Mutating a nanobody against a putative transcriptional regulator

The surface this nanobody covers lies on a putative transcriptional regulator from Owenweeksia hongkongensis, where helices and their adjoining loops bring nonpolar, acidic and other polar side chains close together. All structures and binding changes described here come from calculation, and none has been measured.

The target sequence is: MVRTGKIKALREQNEMTQEVLADFLNVSQPTYARMESGRQKLRVEQLFLLAHVFRVKPIELIDLSNVL

The starting nanobody (VHH) is: QVQLVESGGGSVQAGGSLRLSCAASGYTNNVLAYGWFRQAPGKEREGVAALRTVEGSTYYADSVKGRFTVSLDNAKNTVYLQMNSLKPEDTALYYCAAGQGKRKDILLPGAWAYWGQGTQVTVSA

The two are predicted to dock like this:
Amino acid sequence: MVRTGKIKALREQNEMTQEVLADFLNVSQPTYARMESGRQKLRVEQLFLLAHVFRVKPIELIDLSNVL
Amino acid sequence: QVQLVESGGGSVQAGGSLRLSCAASGYTNNVLAYGWFRQAPGKEREGVAALRTVEGSTYYADSVKGRFTVSLDNAKNTVYLQMNSLKPEDTALYYCAAGQGKRKDILLPGAWAYWGQGTQVTVSA
Repeated sequence: MVRTGKIKALREQNEMTQEVLADFLNVSQPTYARMESGRQKLRVEQLFLLAHVFRVKPIELIDLSNVL
Repeated sequence: QVQLVESGGGSVQAGGSLRLSCAASGYTNNVLAYGWFRQAPGKEREGVAALRTVEGSTYYADSVKGRFTVSLDNAKNTVYLQMNSLKPEDTALYYCAAGQGKRKDILLPGAWAYWGQGTQVTVSA
């Protein structure tokens, strides 16, 4: 499960806009907004790109409590 | 707070080459792009080349395509501008910039948060 709340927090802490991240993911800003709110799923490669942008490990963006 | 220091400027004859360097220091975690800009006397600052750090995409002004190459050494936080086949119209003060670099605005000076002091490039006929 993707931790969309943490993705939002990281974007705000780094003073990035949704437009900037949408541009990095090659999606529209409304599409990014749906992804960040949990209304649309992120693909695995998009998750890895976000982790790279935020300089965190991808595991930090995933809730593994149900699979462990 | 990002600090940018350019180097490698100088004088060269037309047809020559120069390599500019820009060392980035400070808080670079939210730098998503680096750009090179130039300003000739009496003219507005214009975008020359840019690089996005995550996917490595590069962008060039039409006037320099095929002659200039932007690159990044992540280990040194240093961006380079290799300038080949230089022409007298390339004479300008060259600035390094850092920011978040949306594709649409990446060669526009208003989109960049941090700037170096510039390094002079002079190309004689």

Residues are numbered sequentially along each chain, not by an antibody scheme. The target presents Asn14, Glu19, Val20, Asp23, Phe24, His52 and Val53 on helices, and Glu15, Met16, Asn26 and Arg55 on loops. All three binding loops of the nanobody, CDR1, CDR2 and CDR3, reach this surface. Every mutation is in the nanobody, and each mutant is made from and compared with the parent sequence, the best design so far.

Arg52Ile in CDR2 with Arg103Lys in CDR3 gives a poorer predicted binder. In the parent, both arginines form salt bridges with target Asp23, and Arg52 also rests against target Phe24. Isoleucine has no charge, while lysine keeps the charge but offers fewer hydrogen bonds. Weaker pairing with the aspartate is a plausible cause, though the mutant cannot be placed reliably on the target.

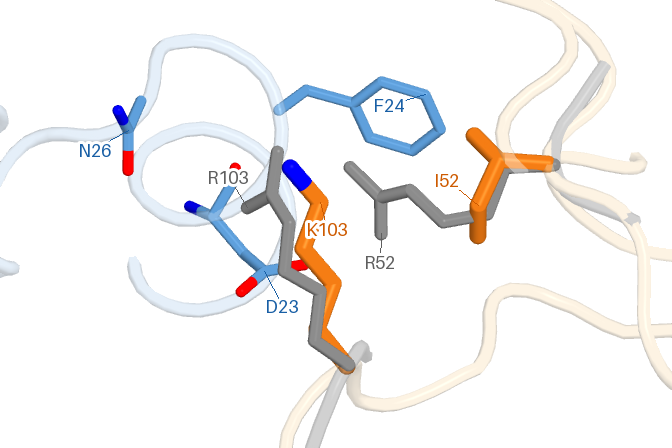
Arg103Lys and Arg52Ile are overlaid on the parent's pose near target Asp23, Phe24 and Asn26, with old side chains gray, new ones orange and target residues blue. These views use one predicted model apiece and draw its polar contacts as dashes; the description keeps to bonds found in a majority of the models.

Leu32Ile in CDR1 with Arg52Tyr is predicted to destabilize the complex. The parent's Leu32 sits on a nonpolar patch of target Met16, Phe24 and Val53. The new contacts are uncertain, but isoleucine branches closer to the backbone and may fit less well, and tyrosine cannot replace the salt bridge to target Asp23.

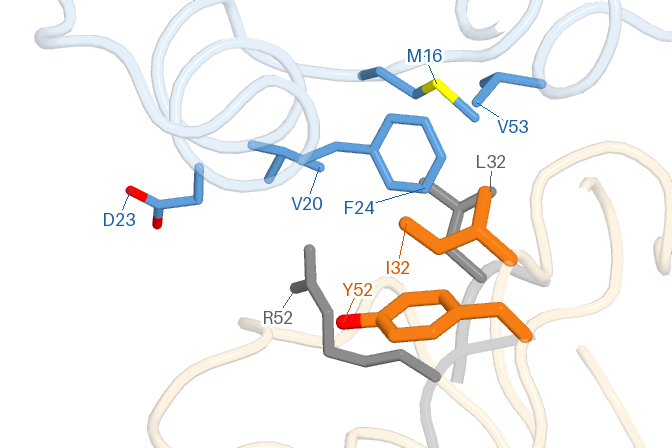
Leu32Ile and Arg52Tyr are shown with target Met16, Val20, Asp23, Phe24 and Val53.

The mutant combining Arg52Val with Gln100Tyr in CDR3 is inferior by the score. The parent's Gln100 hydrogen-bonds to the backbone of target Glu15 and lies against target Met16 and Val20. A rigid ring may not reproduce that arrangement, but no dependable structure shows this, and losing Arg52 could be enough.

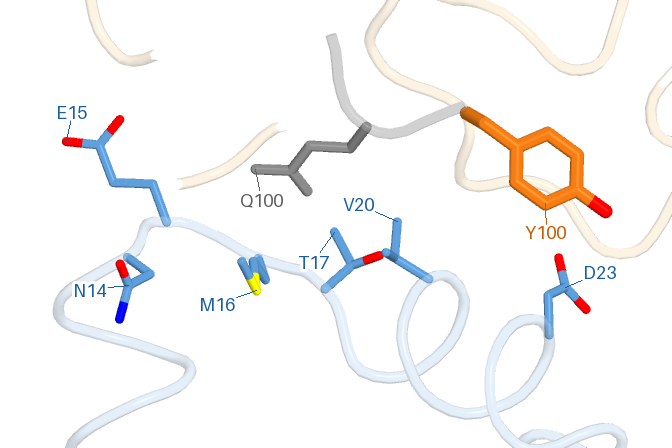
Gln100Tyr is shown among target Asn14, Glu15, Met16 and Val20.

Pairing Asn30Tyr in CDR1 with Arg52Val yields a poorer predicted binder. A large ring replaces a small amide that touches target Asn14, and its placement is unresolved. Since the salt bridge from nanobody position 52 is again removed, the result says little about tyrosine itself.

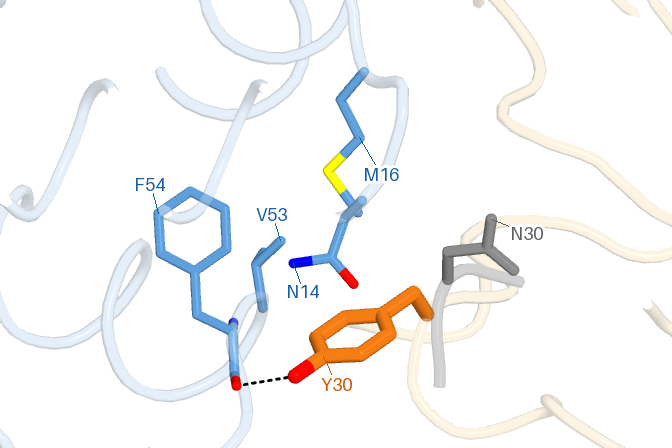
Asn30Tyr appears beside target Asn14, Met16, Val53 and Phe54.

Thr28Trp and Asn29Glu, both in CDR1, are predicted to destabilize the complex. The parent's Thr28 only grazes target Arg55, while Asn29 lies against it. Glutamate might be expected to attract that arginine, but opposite charges need suitable geometry, and tryptophan adds bulk next door. Without a trustworthy pose, the cause stays open.

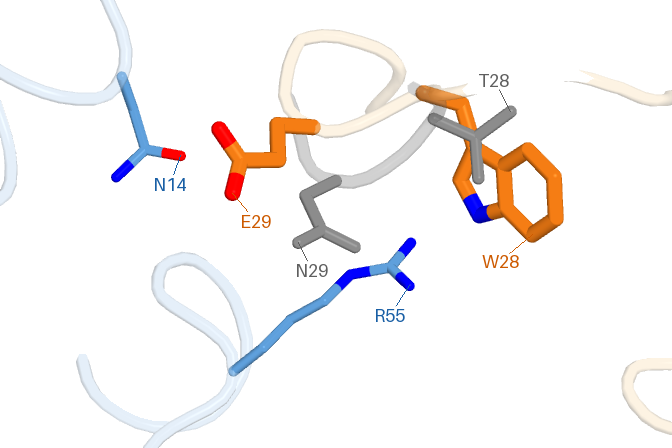
Asn29Glu and Thr28Trp are shown with target Asn14 and Arg55.

With Glu55Asp and Ser57Lys in CDR2, predicted binding is about the same, and the parent sequence stays. Nanobody Glu55 touches target Phe24, while Ser57 has no consistent partner. The new contacts are unknown, but the tie suggests that the full length of the glutamate is not essential.

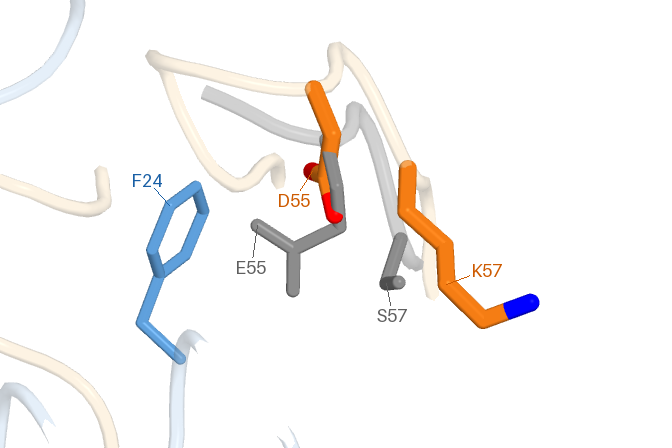
Glu55Asp and Ser57Lys are drawn with target Phe24.

Asn29Arg with Arg103Asp is inferior by the score. The first puts a positive charge where the parent meets target Arg55, and the second puts a negative charge where it pairs with target Asp23. Repulsion at either site is a reasonable inference, although the mutant's arrangement is uncertain.

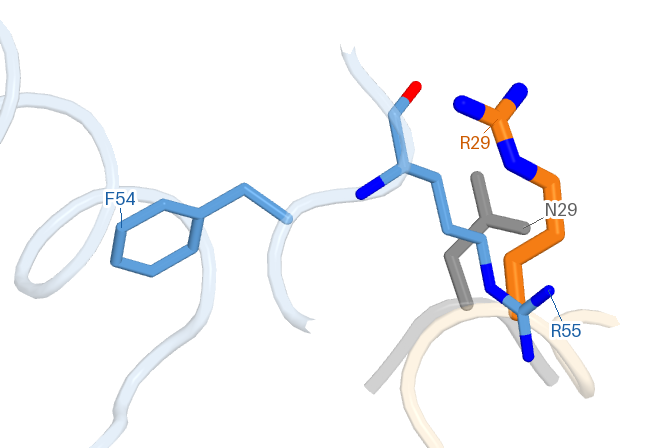
Asn29Arg is overlaid on the parent's pose beside target Phe54 and Arg55.

Asn30Gln and Val31Glu in CDR1 make a poorer predicted binder. In the parent, Asn30 meets target Asn14 and Val31 just brushes target Arg55. The mutant has no reliable pose, and these modest contacts do not explain the loss. Once more, a pair that adds an acid near the target's arginine brings no gain.

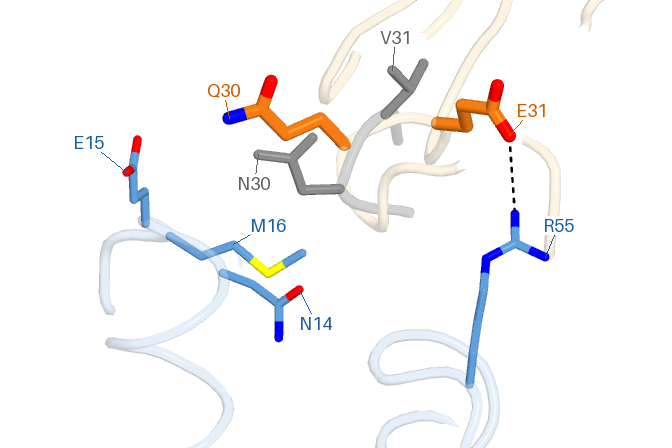
Asn30Gln and Val31Glu appear with target Asn14, Glu15, Met16 and Arg55.

Leu32Tyr with Val54Thr in CDR2 is predicted to destabilize the complex. Both original side chains cover target Phe24 and Val53, and Val54 also reaches target His52. Each replacement brings a hydroxyl group, which is costly to bury without a partner, and tyrosine adds size. This may account for the loss, though the new positions are not established.

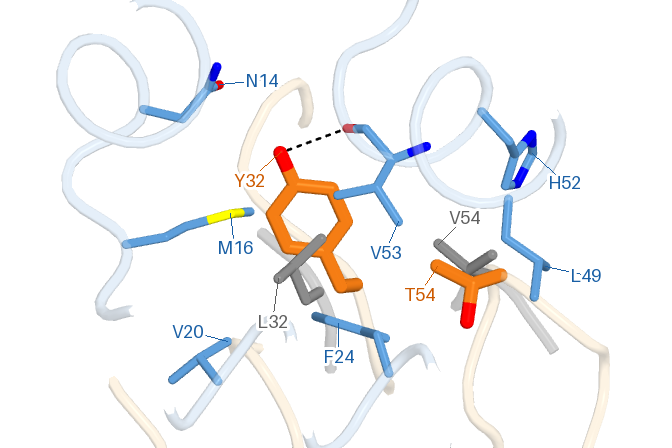
Leu32Tyr and Val54Thr are shown with target residues including Met16, Val20, Phe24, His52 and Val53.

The CDR3 mutant carrying Lys102Leu and Arg103Glu is inferior by the score. The parent's Lys102 forms a salt bridge with target Glu19, and its Arg103 forms one with target Asp23. Both positive charges disappear, and an acid arrives near an acidic surface. No firm structure is available, and this pair alone cannot show which mutation is responsible.

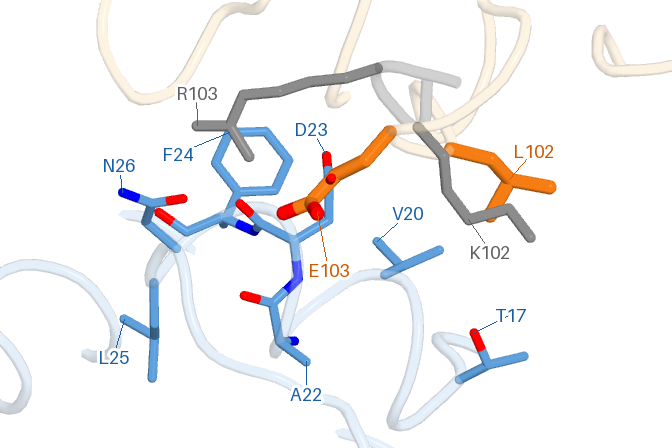
Lys102Leu and Arg103Glu are overlaid on the parent's pose near target Val20, Asp23, Phe24 and Asn26.

Thr28Val with Glu55Tyr leaves predicted binding essentially unchanged, so the starting design remains the parent sequence. Valine resembles threonine in size, which may suffice for a glancing contact with target Arg55. Tyrosine could in principle stack on target Phe24, but its position is uncertain and no net benefit appears.

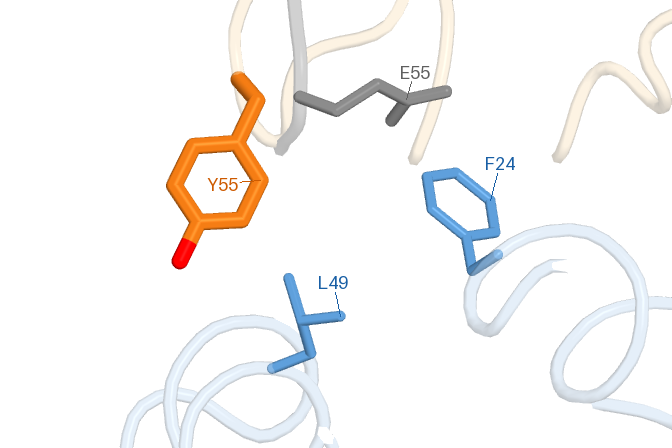
Glu55Tyr is drawn with target Phe24 and Leu49.

Gly101Val and Lys102Leu in CDR3 give a far better predicted binder. Leucine gives up the salt bridge to target Glu19 but still lies against target Glu19 and Val20, and now Asp23 too. Valine, like the glycine before it, only skims target Asp23. Elsewhere, nanobody Gln100 gains a hydrogen bond to the backbone of target Asn14, while nanobody Tyr27 loses its bond to that residue.

Leucine may suit the nonpolar parts of this helix face, and valine may stiffen the loop, but neither is tested alone. The earlier loss with Lys102Leu now points toward its partner, Arg103Glu, or the absence of Val101. Both Gly101Val and Lys102Leu enter the parent sequence.

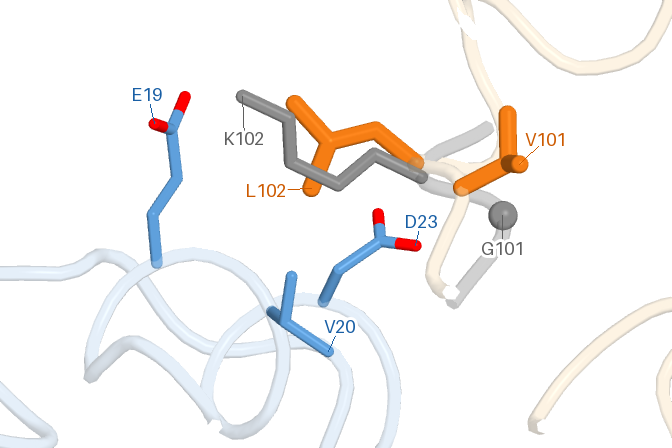
Lys102Leu and Gly101Val are shown with target Glu19, Val20 and Asp23.

Asn30Gln with Ala111Lys in CDR3 is superior by the score. In the current parent, Asn30 hydrogen-bonds to the backbone of target Asn14, whereas glutamine only brushes target Asn14, Glu15 and Met16. Nanobody position 111 makes no lasting contact before or after. Nearby in CDR1, Tyr27 regains its bond to target Asn14, and Asn29 bonds to target Arg55 through its side chain in place of its backbone.

A small resettling of CDR1 may help, but Asn30Gln also appears in an earlier losing pair, so it cannot take the credit alone. Both mutations are carried forward.

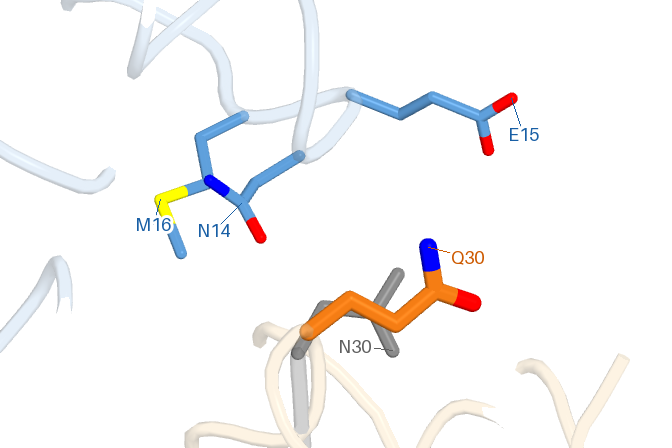
Asn30Gln appears beside target Asn14, Glu15 and Met16.

Arg52Phe with Leu102Phe is predicted to destabilize the complex. Nanobody Phe52 keeps contact with target Phe24 but loses the salt bridge to target Asp23, while Phe102 touches the same residues as leucine did. Nanobody Leu32 gains contact with target Val20 as Gln100 loses it, and Arg103 trades a hydrogen bond to target Asn26 for one to the backbone of target Phe24. The missing salt bridge is the likeliest cause, though the larger ring at 102 may contribute.

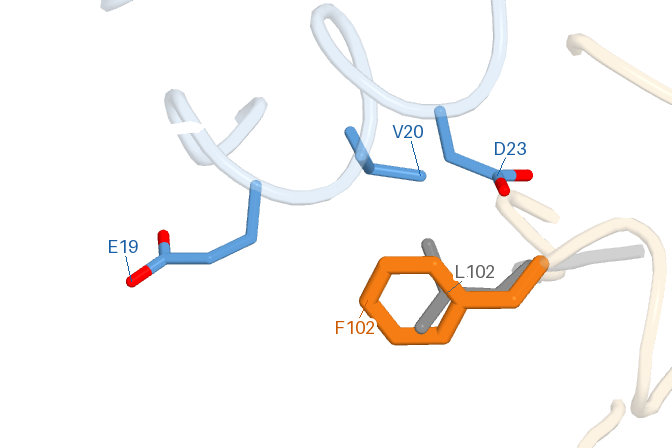
Leu102Phe is shown with target Glu19, Val20 and Asp23.

Gln30Tyr with Arg52Trp produces a far poorer predicted binder. Tyrosine, like glutamine, makes only faint contact near target Asn14. Tryptophan lies against target Asp23 and Phe24 without supplying a positive charge, and nanobody Arg103 loses its bond to target Asn26. Covering an acid while removing one of its charged partners is probably costly.

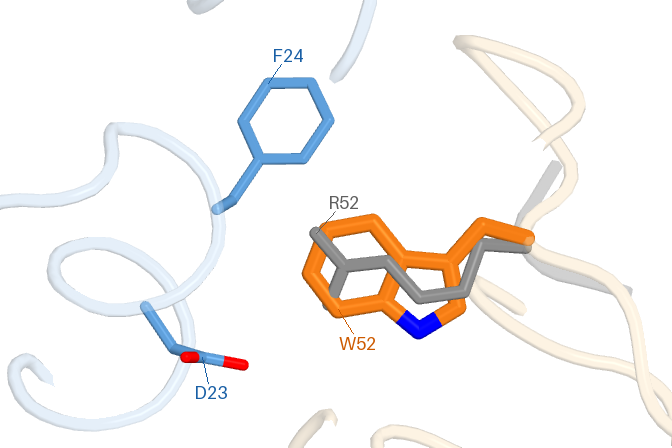
Arg52Trp is drawn with target Asp23 and Phe24.

The mutant with Gln30Asp and Leu102His is far inferior by the score. Aspartate barely reaches target Asn14, and histidine keeps target Glu19 and Asp23 but loses Val20. Nanobody Gln100 also leaves that valine, and Tyr27 loses its bond to target Asn14. A new salt bridge from nanobody Lys104 to target Glu19 and a backbone hydrogen bond from Asn29 to target Arg55 do not compensate. The loss of nonpolar cover from position 102 may matter more than these polar gains.

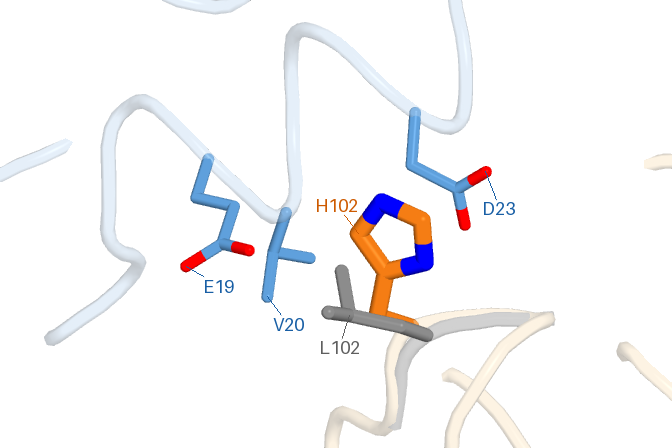
Leu102His appears with target Glu19, Val20 and Asp23.

Glu55Gly and Ser57Asn in CDR2 are predicted to stabilize the complex. Glycine gives up the contact with target Phe24, and position 57 still has no steady partner. Nanobody Val54 also loses contact with target Phe24, and Gln100 with target Val20, so the contacts do not explain the gain. Glycine may let the loop turn more easily. Removing the negative charge is a less complete explanation, since the Glu55Tyr mutant does that too and only ties. Both mutations join the parent sequence.

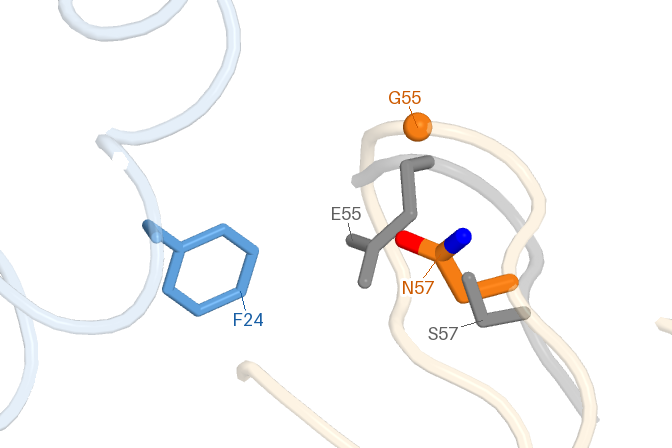
Glu55Gly and Ser57Asn are shown with target Phe24.

Leu32Ile with Leu102Pro makes a much poorer predicted binder. The parent's Leu32 sits against target Met16, Val20 and Phe24, whereas isoleucine only grazes target Met16, Val20 and Val53. Proline retains target Asp23 but loses Glu19 and Val20, and the backbone of nanobody Thr28 loses its bond to target Arg55. Thinner packing at both leucine sites probably contributes, and proline may also distort CDR3.

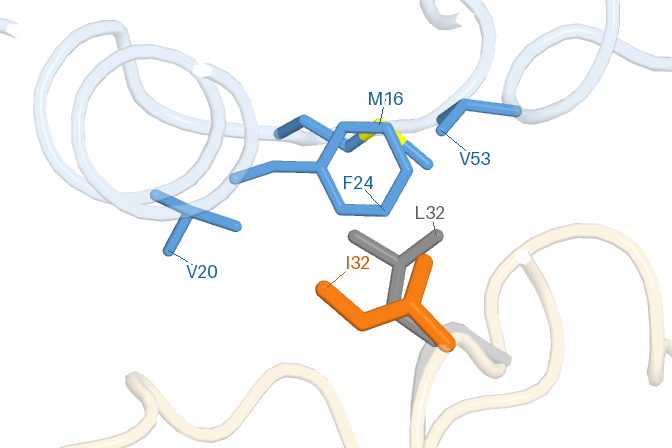
Leu32Ile is drawn with target Met16, Val20, Phe24 and Val53.

The best design overall carries Asn30Gln, Glu55Gly, Ser57Asn, Gly101Val, Lys102Leu and Ala111Lys. It is a far better predicted binder than the starting nanobody, and its interface is modelled with moderate confidence.

Its sequence is: QVQLVESGGGSVQAGGSLRLSCAASGYTNQVLAYGWFRQAPGKEREGVAALRTVGGNTYYADSVKGRFTVSLDNAKNTVYLQMNSLKPEDTALYYCAAGQVLRKDILLPGKWAYWGQGTQVTVSA

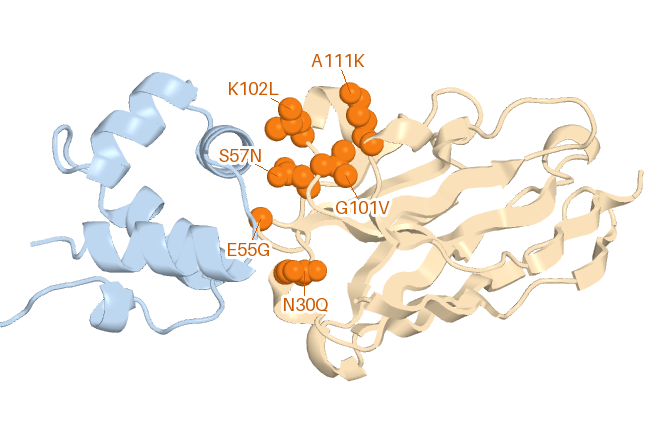
The whole final complex is shown with the target pale blue, the nanobody pale orange and the side chains that differ from the start as orange spheres.

Against this target, the predictions favor a binder that holds target Asp23 with two arginines. Nanobody Arg52 forms a salt bridge to it while resting on target Phe24, and Arg103 adds a salt bridge and hydrogen bonds while also reaching target Asn26. Every mutant that replaces either arginine fares worse, although each carries a second mutation too.

Around that charged center, the predictions favor moderately sized aliphatic side chains: Leu32 on target Met16, Val20 and Phe24, Val54 on target His52 and Val53, and Leu102, alongside Val101, on target Glu19, Val20 and Asp23. Polar groups complete the interface, with Gln100 bonding to the backbone of target Asn14, and Asn29 and the backbone of Thr28 bonding to target Arg55. Nanobody positions 55 and 57 tolerate variety and need not touch the target.

The predictions disfavor an acid at nanobody position 103, an uncharged residue at 52, isoleucine or tyrosine at 32, and phenylalanine, histidine or proline at 102, all judged from paired mutations. They do not require a salt bridge to target Glu19, where the best design places a leucine instead.